The target is arf-GAP domain and FG repeat-containing protein 2-like, from Clupeocephala.

Target sequence: MSNRKHRDNQEICARKVRELAQTGVNKHCFECNQPGVTYIDITVGCFVCTSCSGMLRGLNPPHRVKSISMTTFSQQEVEFLQNHGNEVNDRSTSSLHK

Starting nanobody, numbered sequentially along the chain: QVQLQESGGGLVAAGGSLRLSCAASGNVLSVLVFGWYRQAPGKERELVASILGLDTIEYADSVKGRFTISRDNAKNTVYLAMASLKPEDTAVYYCAAGYLKRARTGWIRPEAMDYWGQGTQVTVSS

Predicted starting complex, target first:
């Protein structure tokens, strides 16, 4: 795979993640509900603020967190985030299917 | 709604191997946790292995090193590869799936599985 194709894919994935972060309830931190998400809890597929990202990293077991602006995302990670996010992860199964 | 169907159970000699499959259908892309549980006669159902999110895997101590959980997202199928089987592994094995639920303390964790398969019998002869 050429370096140009790899770089283009990374840019596409990064753009998709930034777009997801501004979609609906993802704009508010999953943990504290403050506006302005800057990190992703990639363990569970949530968008969070910087303060909560630090707390999540310090848990036992720790969650993996990734900066929305400062890291790269694989296509697999983008698909995971597309199918989760703050709304989906907050719902019970009984309310989703009625 | 998520439907789960196990397959691959049967009778196997001690020291043998089996691979269980769990086909998932319905609204599966939002499922956060997949797991395998087992229940022997007269015993409570116990966790065997689980996958949280993309790649966070847990095993019961009794199966660690012998069993491997894996997933094929293209087929919406979760597997349990069982090796070095022992008579004490004899049980009905259940596939289960769940969503993330908020804990009272704000810590996000799966509390209970929301969907269960019908189970598949595994019998390990001595």
């Amino acid at each position: 795979m050429s370096n140009r194709k790899h770089r283009d894919n990374q840019e596409i994935c990064a753009r998709k993640v930034r777009e997801l972060a501004q979609t609906g309830v993802n704009k508010h931190c999953f943990e504290c509900n403050q506006p302005g998400v800057t990190y992703i809890d990639i363990t569970v597929g949530c968008f969070v603020c910087t303060s909560c990202s630090g707390m999540l990293r310090g848990l036992n077991p720790p969650h993996r967190v990734k900066s929305i602006s400062m890291t790269t995302f694989s296509q697999q990670e983008v698909e995971f985030l597309q199918n989760h996010g703050n709304e989906v992860n907050d719902r019970s199964t009984s309310s989703l299917h009625k | 709604q998520v439907q789960l169907q196990e397959s691959g159970g049967g009778l196997v000699a001690a020291g043998g191997s089996l691979r269980l499959s769990c086909a998932a259908s319905g609204n599966v892309l939002s499922v956060l946790v997949f797991g395998w549980y087992r229940q022997a006669p007269g015993k409570e159902r116990e966790l065997v292995a689980s996958i949280l999110g993309l790649d966070t895997i847990e095993y019961a101590d009794s199966v660690k090193g012998r069993f491997t959980i894996s997933r094929d997202n293209a087929k919406n199928t979760v597997y349990l590869a069982m090796a070095s089987l022992k008579p004490e592994d004899t049980a009905v094995y259940y596939c289960a799936a769940g969503y993330l639920k908020r804990a009272r303390t704000g810590w996000i964790r799966p509390e209970a599985m929301d969907y269960w398969g019908q189970g598949t019998q595994v019998t390990v002869s001595s």

Structures and outcomes alike were computed, with each effect judged from a prediction model's score for the interface and nothing measured in the lab.

## Trial 1

The edits L29T/G53V/Y99L/D114H touched all three binding loops. In CDR1, L29 had rested against the target's N83. The others had only grazed the target: G53 in CDR2 at T43 and F80, and in CDR3, Y99 at R91 and H97 and D114 at T93.

Predicted binding was weaker, and the starting design remained the incumbent. The model could not place this variant reliably, so there were no new contacts to interpret and no way to single out an edit.

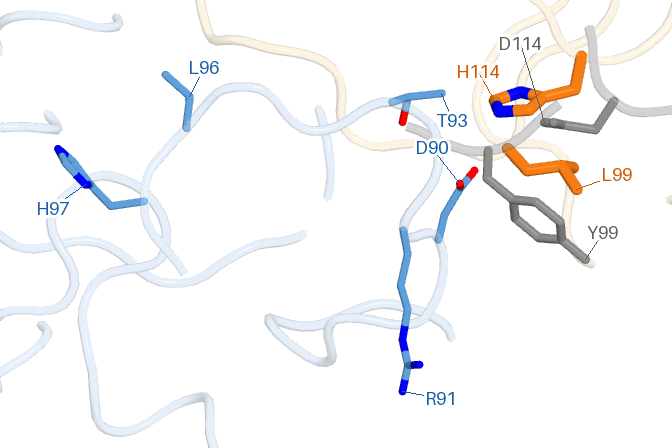
Y99L and D114H near the target's R91, T93 and H97, with old side chains in gray, new ones in orange and target residues in blue. Throughout, dashed lines are the polar contacts of just the one model drawn; the text counts only contacts that most of the models share.

## Trial 2

Y99I replaced the CDR3 tyrosine that had brushed the target's R91 and H97 with a smaller, branched side chain.

The variant was predicted to bind better and became the incumbent. I99 found no consistent partner, but the nanobody repositioned: its K101 reached the target's F30, while its L100 left the target's V44. The benefit was probably indirect, with removal of the ring letting CDR3 settle differently.

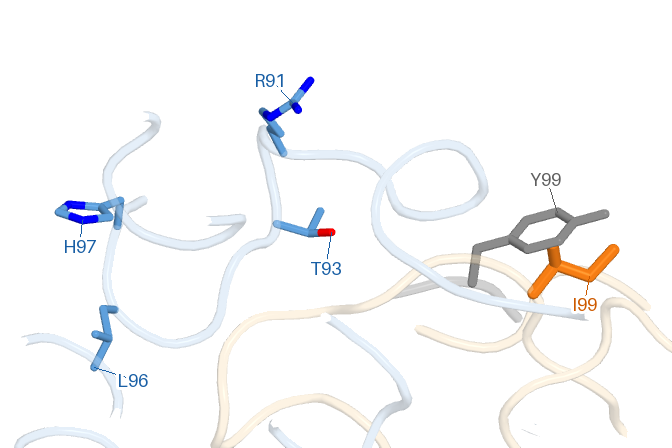
Y99I beside the target's R91, T93, L96 and H97.

## Trial 3

S30K lengthened a CDR1 side chain that had made only faint contact with the target's H84.

Predicted binding improved, and the edit was carried forward. The binding position adjusted, and K30 formed a hydrogen bond to the backbone of the target's N83. That residue lies at the end of a helix, where carbonyl oxygens are often free to accept hydrogen bonds. Lysine's reach and positive tip plausibly suited such a spot.

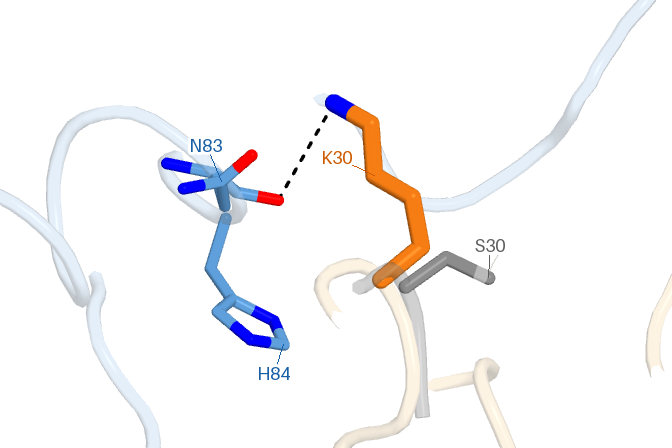
S30K beside the target's N83 and H84.

## Trial 4

K30Y put an aromatic ring in place of the lysine bonded to the backbone of the target's N83.

This design was inferior by the score, so K30 stayed. Y30 lay against N83 without the hydrogen bond, and the binder's W107 lost contact with the target's V44. Simply covering N83 seemed a poor substitute for a polar bond to its backbone.

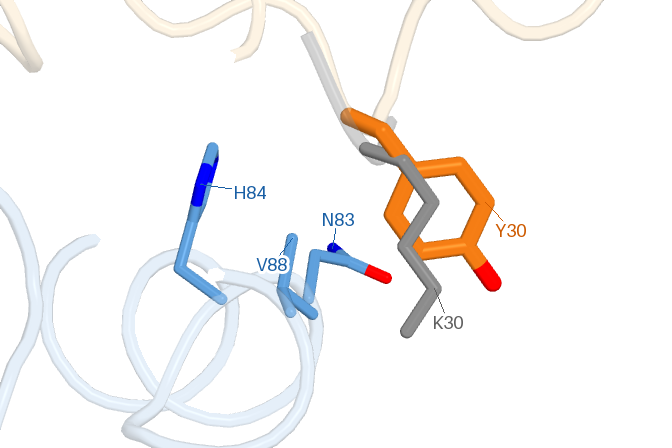
K30Y near the target's N83, H84 and V88.

## Trial 5

L52F enlarged a CDR2 leucine that had nestled against the target's T43 and V44.

Predicted binding was much weaker, and the edit was dropped. F52 touched the same residues, so the contacts alone did not explain the loss. One possibility is that a rigid, flat ring fitted these small, branched side chains less well than leucine did.

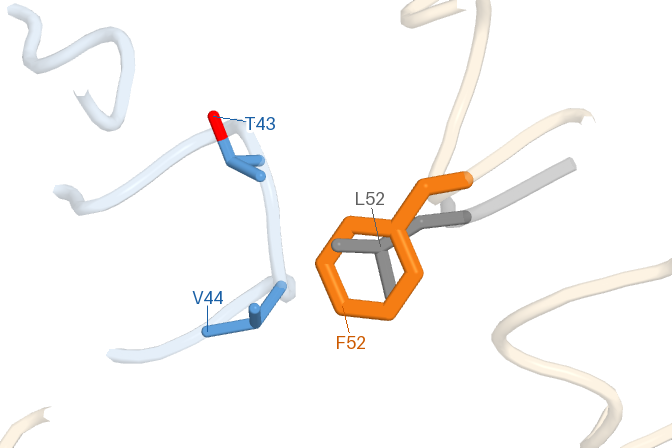
L52F against the target's T43 and V44.

## Trial 6

V31I/L52I/L54R/R104L again spanned the three loops. V31 had skimmed the target's H84, L52 had sat on T43 and V44, L54 had lain along Q76, E77 and F80, and R104 had leaned on L59.

The variant was expected to be a far weaker binder and was discarded. No dependable binding arrangement emerged. Altering both CDR2 leucines may have disrupted a hydrophobic patch, although the edits could not be judged separately.

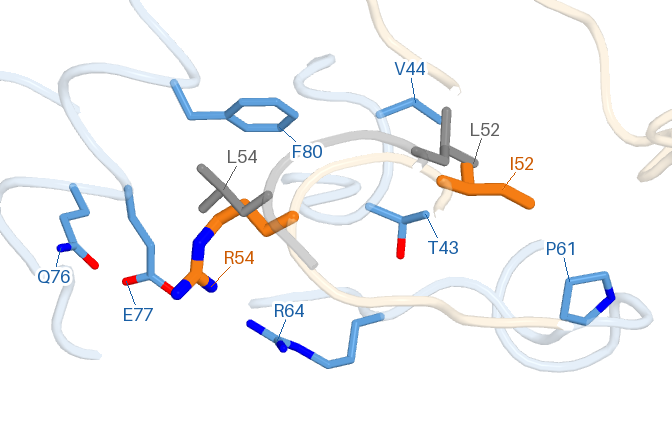
L54R and L52I near the target's T43, V44, Q76, E77 and F80.

## Trial 7

M113E introduced a negative charge at a CDR3 position that had no lasting contact with the target.

Predicted binding was essentially unchanged, and the incumbent stood. E113 also stayed clear of the target. Elsewhere, the binder's I99 gained contact with the target's N89, while its R104 lost L59. Position 113 probably lay too far out for its chemistry to matter much.

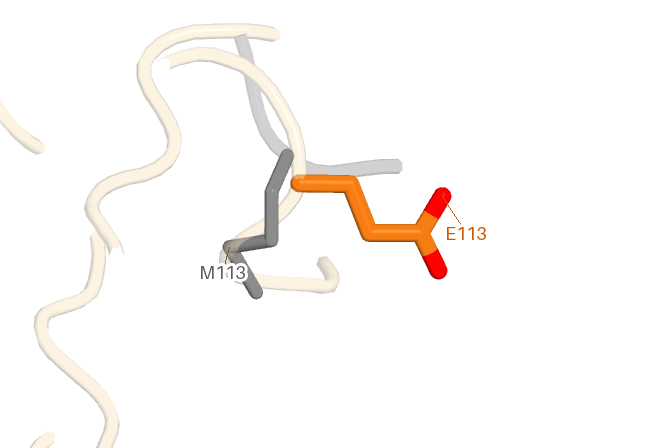
M113E, with no target residue close enough to be drawn.

## Trial 8

T56S/I99V/L100F/K101D combined one CDR2 edit with three in CDR3. T56 and I99 had lightly touched the target's T43 and V88, respectively, and L100 had rested on N89. K101 had lain against the target's F30 and hydrogen-bonded to the backbone of G85.

The design was predicted to bind worse and was set aside. S56 and V99 stayed marginal and F100 kept N89, but D101 only grazed V44 and T93. As the nanobody moved, its R104 and W107 lost the target's L59 and V44. Aspartate is short and cannot donate lysine's hydrogen bond, which made K101D a plausible but unproven cause.

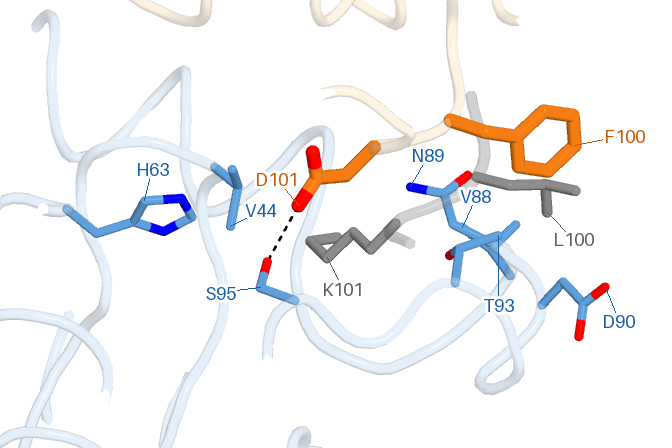
K101D and L100F near the target's V44, H63, N89 and T93.

## Trial 9

L29A trimmed the CDR1 leucine that had contacted the target's N83 and whose backbone had hydrogen-bonded to H84.

By the score, the variant was about level with the incumbent, which was retained. A29 only brushed N83 and H84 in a somewhat different binding position, and the binder's W107 lost the target's V44. Apparently neither the leucine's bulk nor that tryptophan contact contributed much.

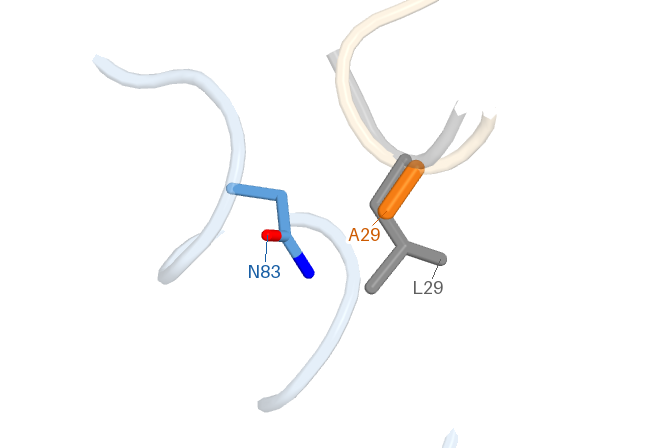
L29A beside the target's N83.

## Trial 10

G53E added an acidic side chain between the CDR2 leucines, where glycine had just skirted the target's T43 and F80.

Predicted binding was sharply reduced, so glycine stayed. E53 did contact F80 and hydrogen-bond to H84, and the binder's L54 and W107 gained the target's I42 and P61. However, the nanobody was displaced, with L29 losing N83 and H84, and L54 losing E77. Making room for a side chain probably cost more than the new contacts returned.

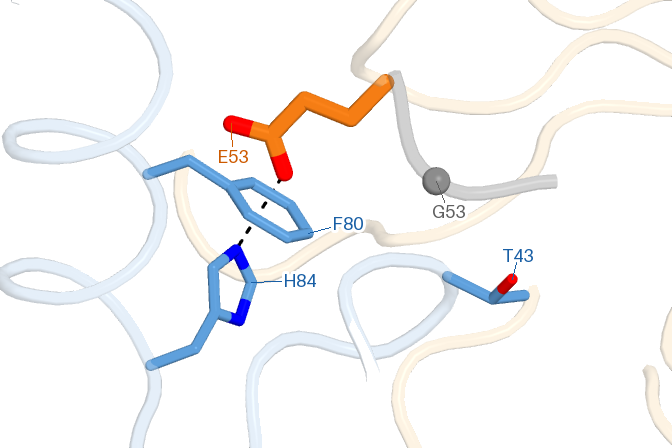
G53E among the target's T43, F80 and H84.

## Trial 11

G53P placed a rigid proline at the same glycine, next to the target's T43 and F80.

This variant was predicted to bind much worse and was not kept. P53 met F80, while the binder's L54 gained the target's I42 and its L100 gained F30 and V44. CDR1 was pulled away, losing the L29 contacts and the K30 hydrogen bond to N83. With such different replacements both faring badly, the site likely needed glycine's small size or backbone freedom.

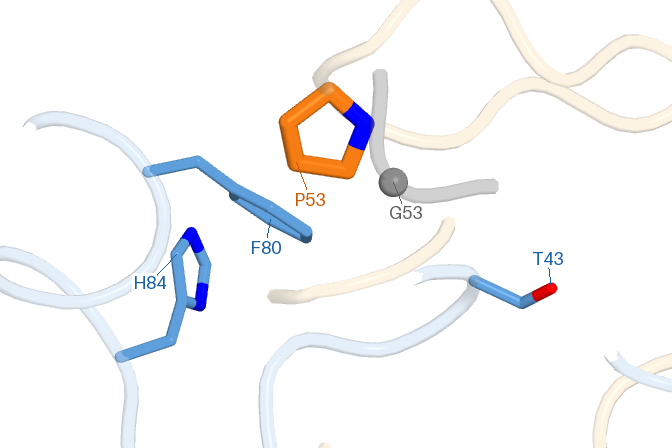
G53P among the target's T43, F80 and H84.

## Trial 12

L29R offered a long, positive side chain where leucine had lain against the target's N83, with its backbone bonded to H84.

The edit made no appreciable difference to predicted binding and was not adopted. R29 kept the N83 contact without the H84 bond, and the binder's W107 again left the target's V44. Since alanine, leucine and arginine performed alike, position 29 appeared tolerant of both size and charge.

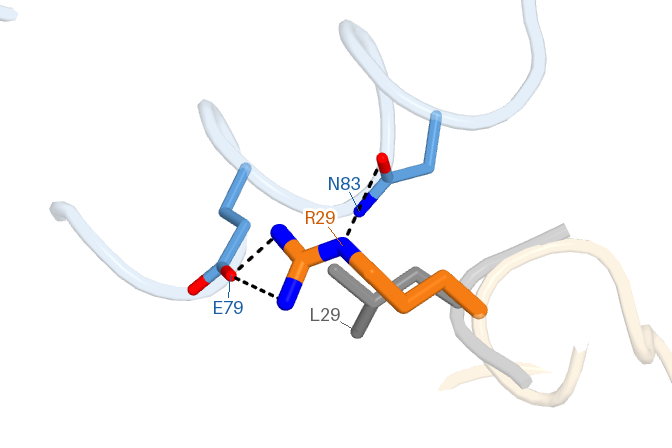
L29R near the target's E79 and N83.

## Trial 13

L29A/D55E/L100G/M113E joined two previously tested edits with two new ones. L29 had engaged the target's N83 and H84, D55 had only faintly touched R64, L100 had rested on N89, and M113 had lacked a regular partner.

The combination was expected to be a stronger binder and became the incumbent. A29 preserved the N83 contact and the backbone bond to H84, and E55 formed a salt bridge with R64. G100 grazed N89 and R91, and E113 grazed R91. The binder's R104 left the target's L59 as the interface rearranged.

L29A and M113E had each been neutral alone, which pointed tentatively toward the other two edits. Glutamate's extra reach may have secured the salt bridge, and glycine may have eased the fit of CDR3, but neither edit was isolated.

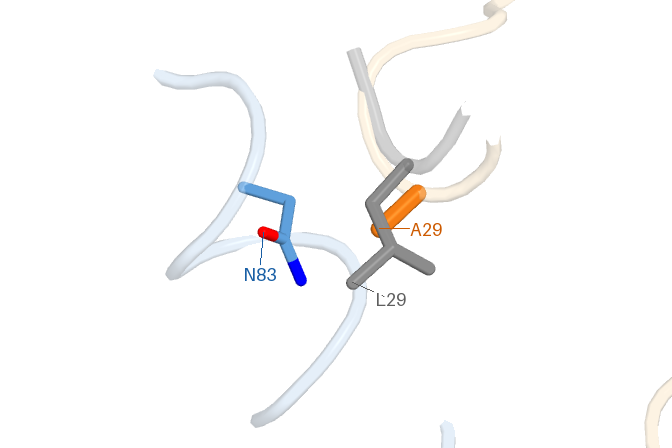
L29A, one of this trial's edits, beside the target's N83.

## Trial 14

K101Y replaced a CDR3 lysine that now lay against the target's F30, V44 and C46 and hydrogen-bonded to the backbone of G85.

Predicted binding fell steeply, and the lysine was retained. In the altered complex, Y101 touched V44 and H63 but made none of the contacts with F30, C46 or G85. Lysine probably served two purposes, with its slender carbon chain fitting a nonpolar surface and its amine reaching a backbone carbonyl. Neither tyrosine nor the earlier aspartate reproduced that pairing.

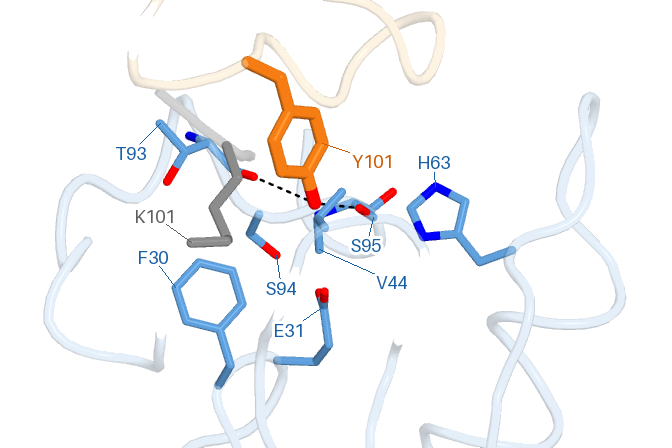
K101Y near the target's F30, V44 and H63.

## Trial 15

L52A/L54M/R102P/A103L changed two residues each in CDR2 and CDR3. L52 had covered the target's T43 and V44, and L54 had covered Q76, E77 and F80. R102 had touched S92 while lying near the similarly charged R91, and A103 had brushed F30 and E31.

The result was far inferior by the score and was discarded. M54 kept the leucine's partners, but A52 only skimmed T43. P102 and L103 made slight contacts around T93, and the binder's K101 lost the target's C46 as the nanobody shifted. Any relief from charge repulsion was apparently outweighed, perhaps by lost packing at position 52 or a reshaped CDR3.

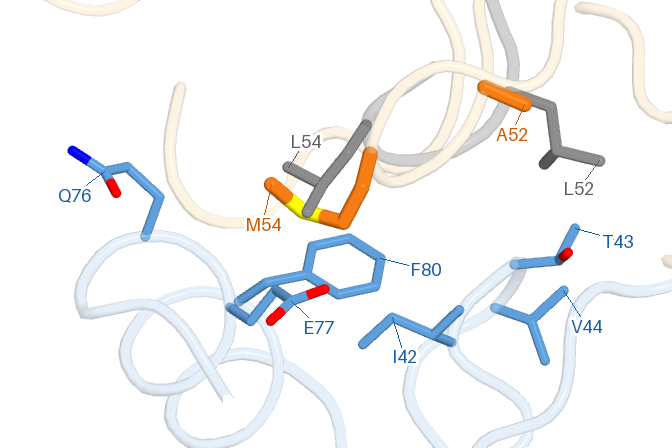
L54M and L52A near the target's T43, V44, Q76, E77 and F80.

## Trial 16

G100A added a methyl group to the CDR3 glycine that had lightly contacted the target's N89 and R91.

Predicted binding was weaker, so G100 remained. A100 still grazed N89, but the nanobody moved and its K101 lost contact with the target's F30, V44 and C46. Glycine probably allowed a loop shape that seated the neighboring lysine especially well.

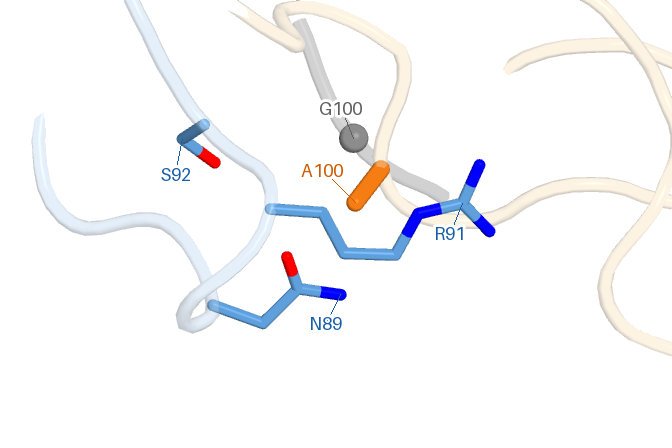
G100A near the target's N89, R91 and S92.

## Trial 17

L52G removed the CDR2 side chain that had sat against the target's T43 and V44.

The variant was predicted to bind much worse, leaving the incumbent in place. G52 had no persistent contact, and although the binder's L54 gained the target's I42, its E55 lost the salt bridge to R64. Together with the phenylalanine result, this suggested that leucine was well sized for the site and helped position the rest of CDR2.

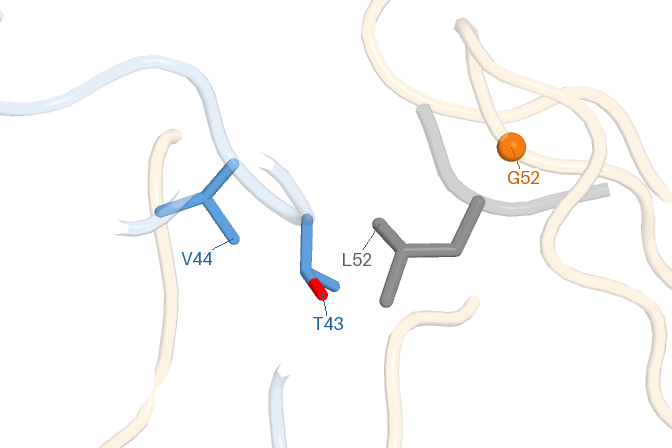
L52G beside the target's T43 and V44.

## The final design

The best design came from trial 13 and carried L29A/S30K/D55E/Y99I/L100G/M113E. It was predicted to bind far better than the starting nanobody, with a confidently modelled interface.

Final sequence: QVQLQESGGGLVAAGGSLRLSCAASGNVAKVLVFGWYRQAPGKERELVASILGLETIEYADSVKGRFTISRDNAKNTVYLAMASLKPEDTAVYYCAAGIGKRARTGWIRPEAEDYWGQGTQVTVSS

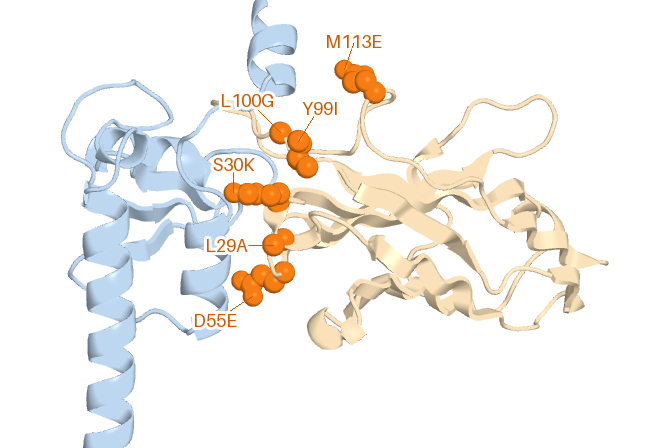
The whole final complex, with the target in pale blue, the binder in pale orange and side chains that differ from the start as orange spheres.

## What this target wants from a binder

The predictions favored hydrophobic coverage of the target's T43, V44 and F80, supplied by the binder's L32, L52 and L54. Position 52 had the clearest preference, since both phenylalanine and glycine were heavily penalized relative to leucine.

They also favored lysines that reach the target's backbone: K30 to N83, and K101 to G85 while lying across F30, V44 and C46. An acidic residue at binder position 55 complemented the target's R64, although the advantage of glutamate over aspartate was not tested alone. The modelled interface also included a salt bridge from the binder's D114 to R91, and backbone hydrogen bonds from its I99 to N89, R104 to E31, and T105 and G106 to H63.

Some preferred residues barely met the target. Glycine was favored at binder positions 53 and 100, and isoleucine over tyrosine at 99, probably because they let the loops seat their neighbors. Positions 29 and 113 tolerated the single edits tried.

The predictions argued against adding side chains at 53 or 100, replacing either lysine with tyrosine, and enlarging or removing the side chain at 52. New contacts did not pay when they came at the expense of these established ones.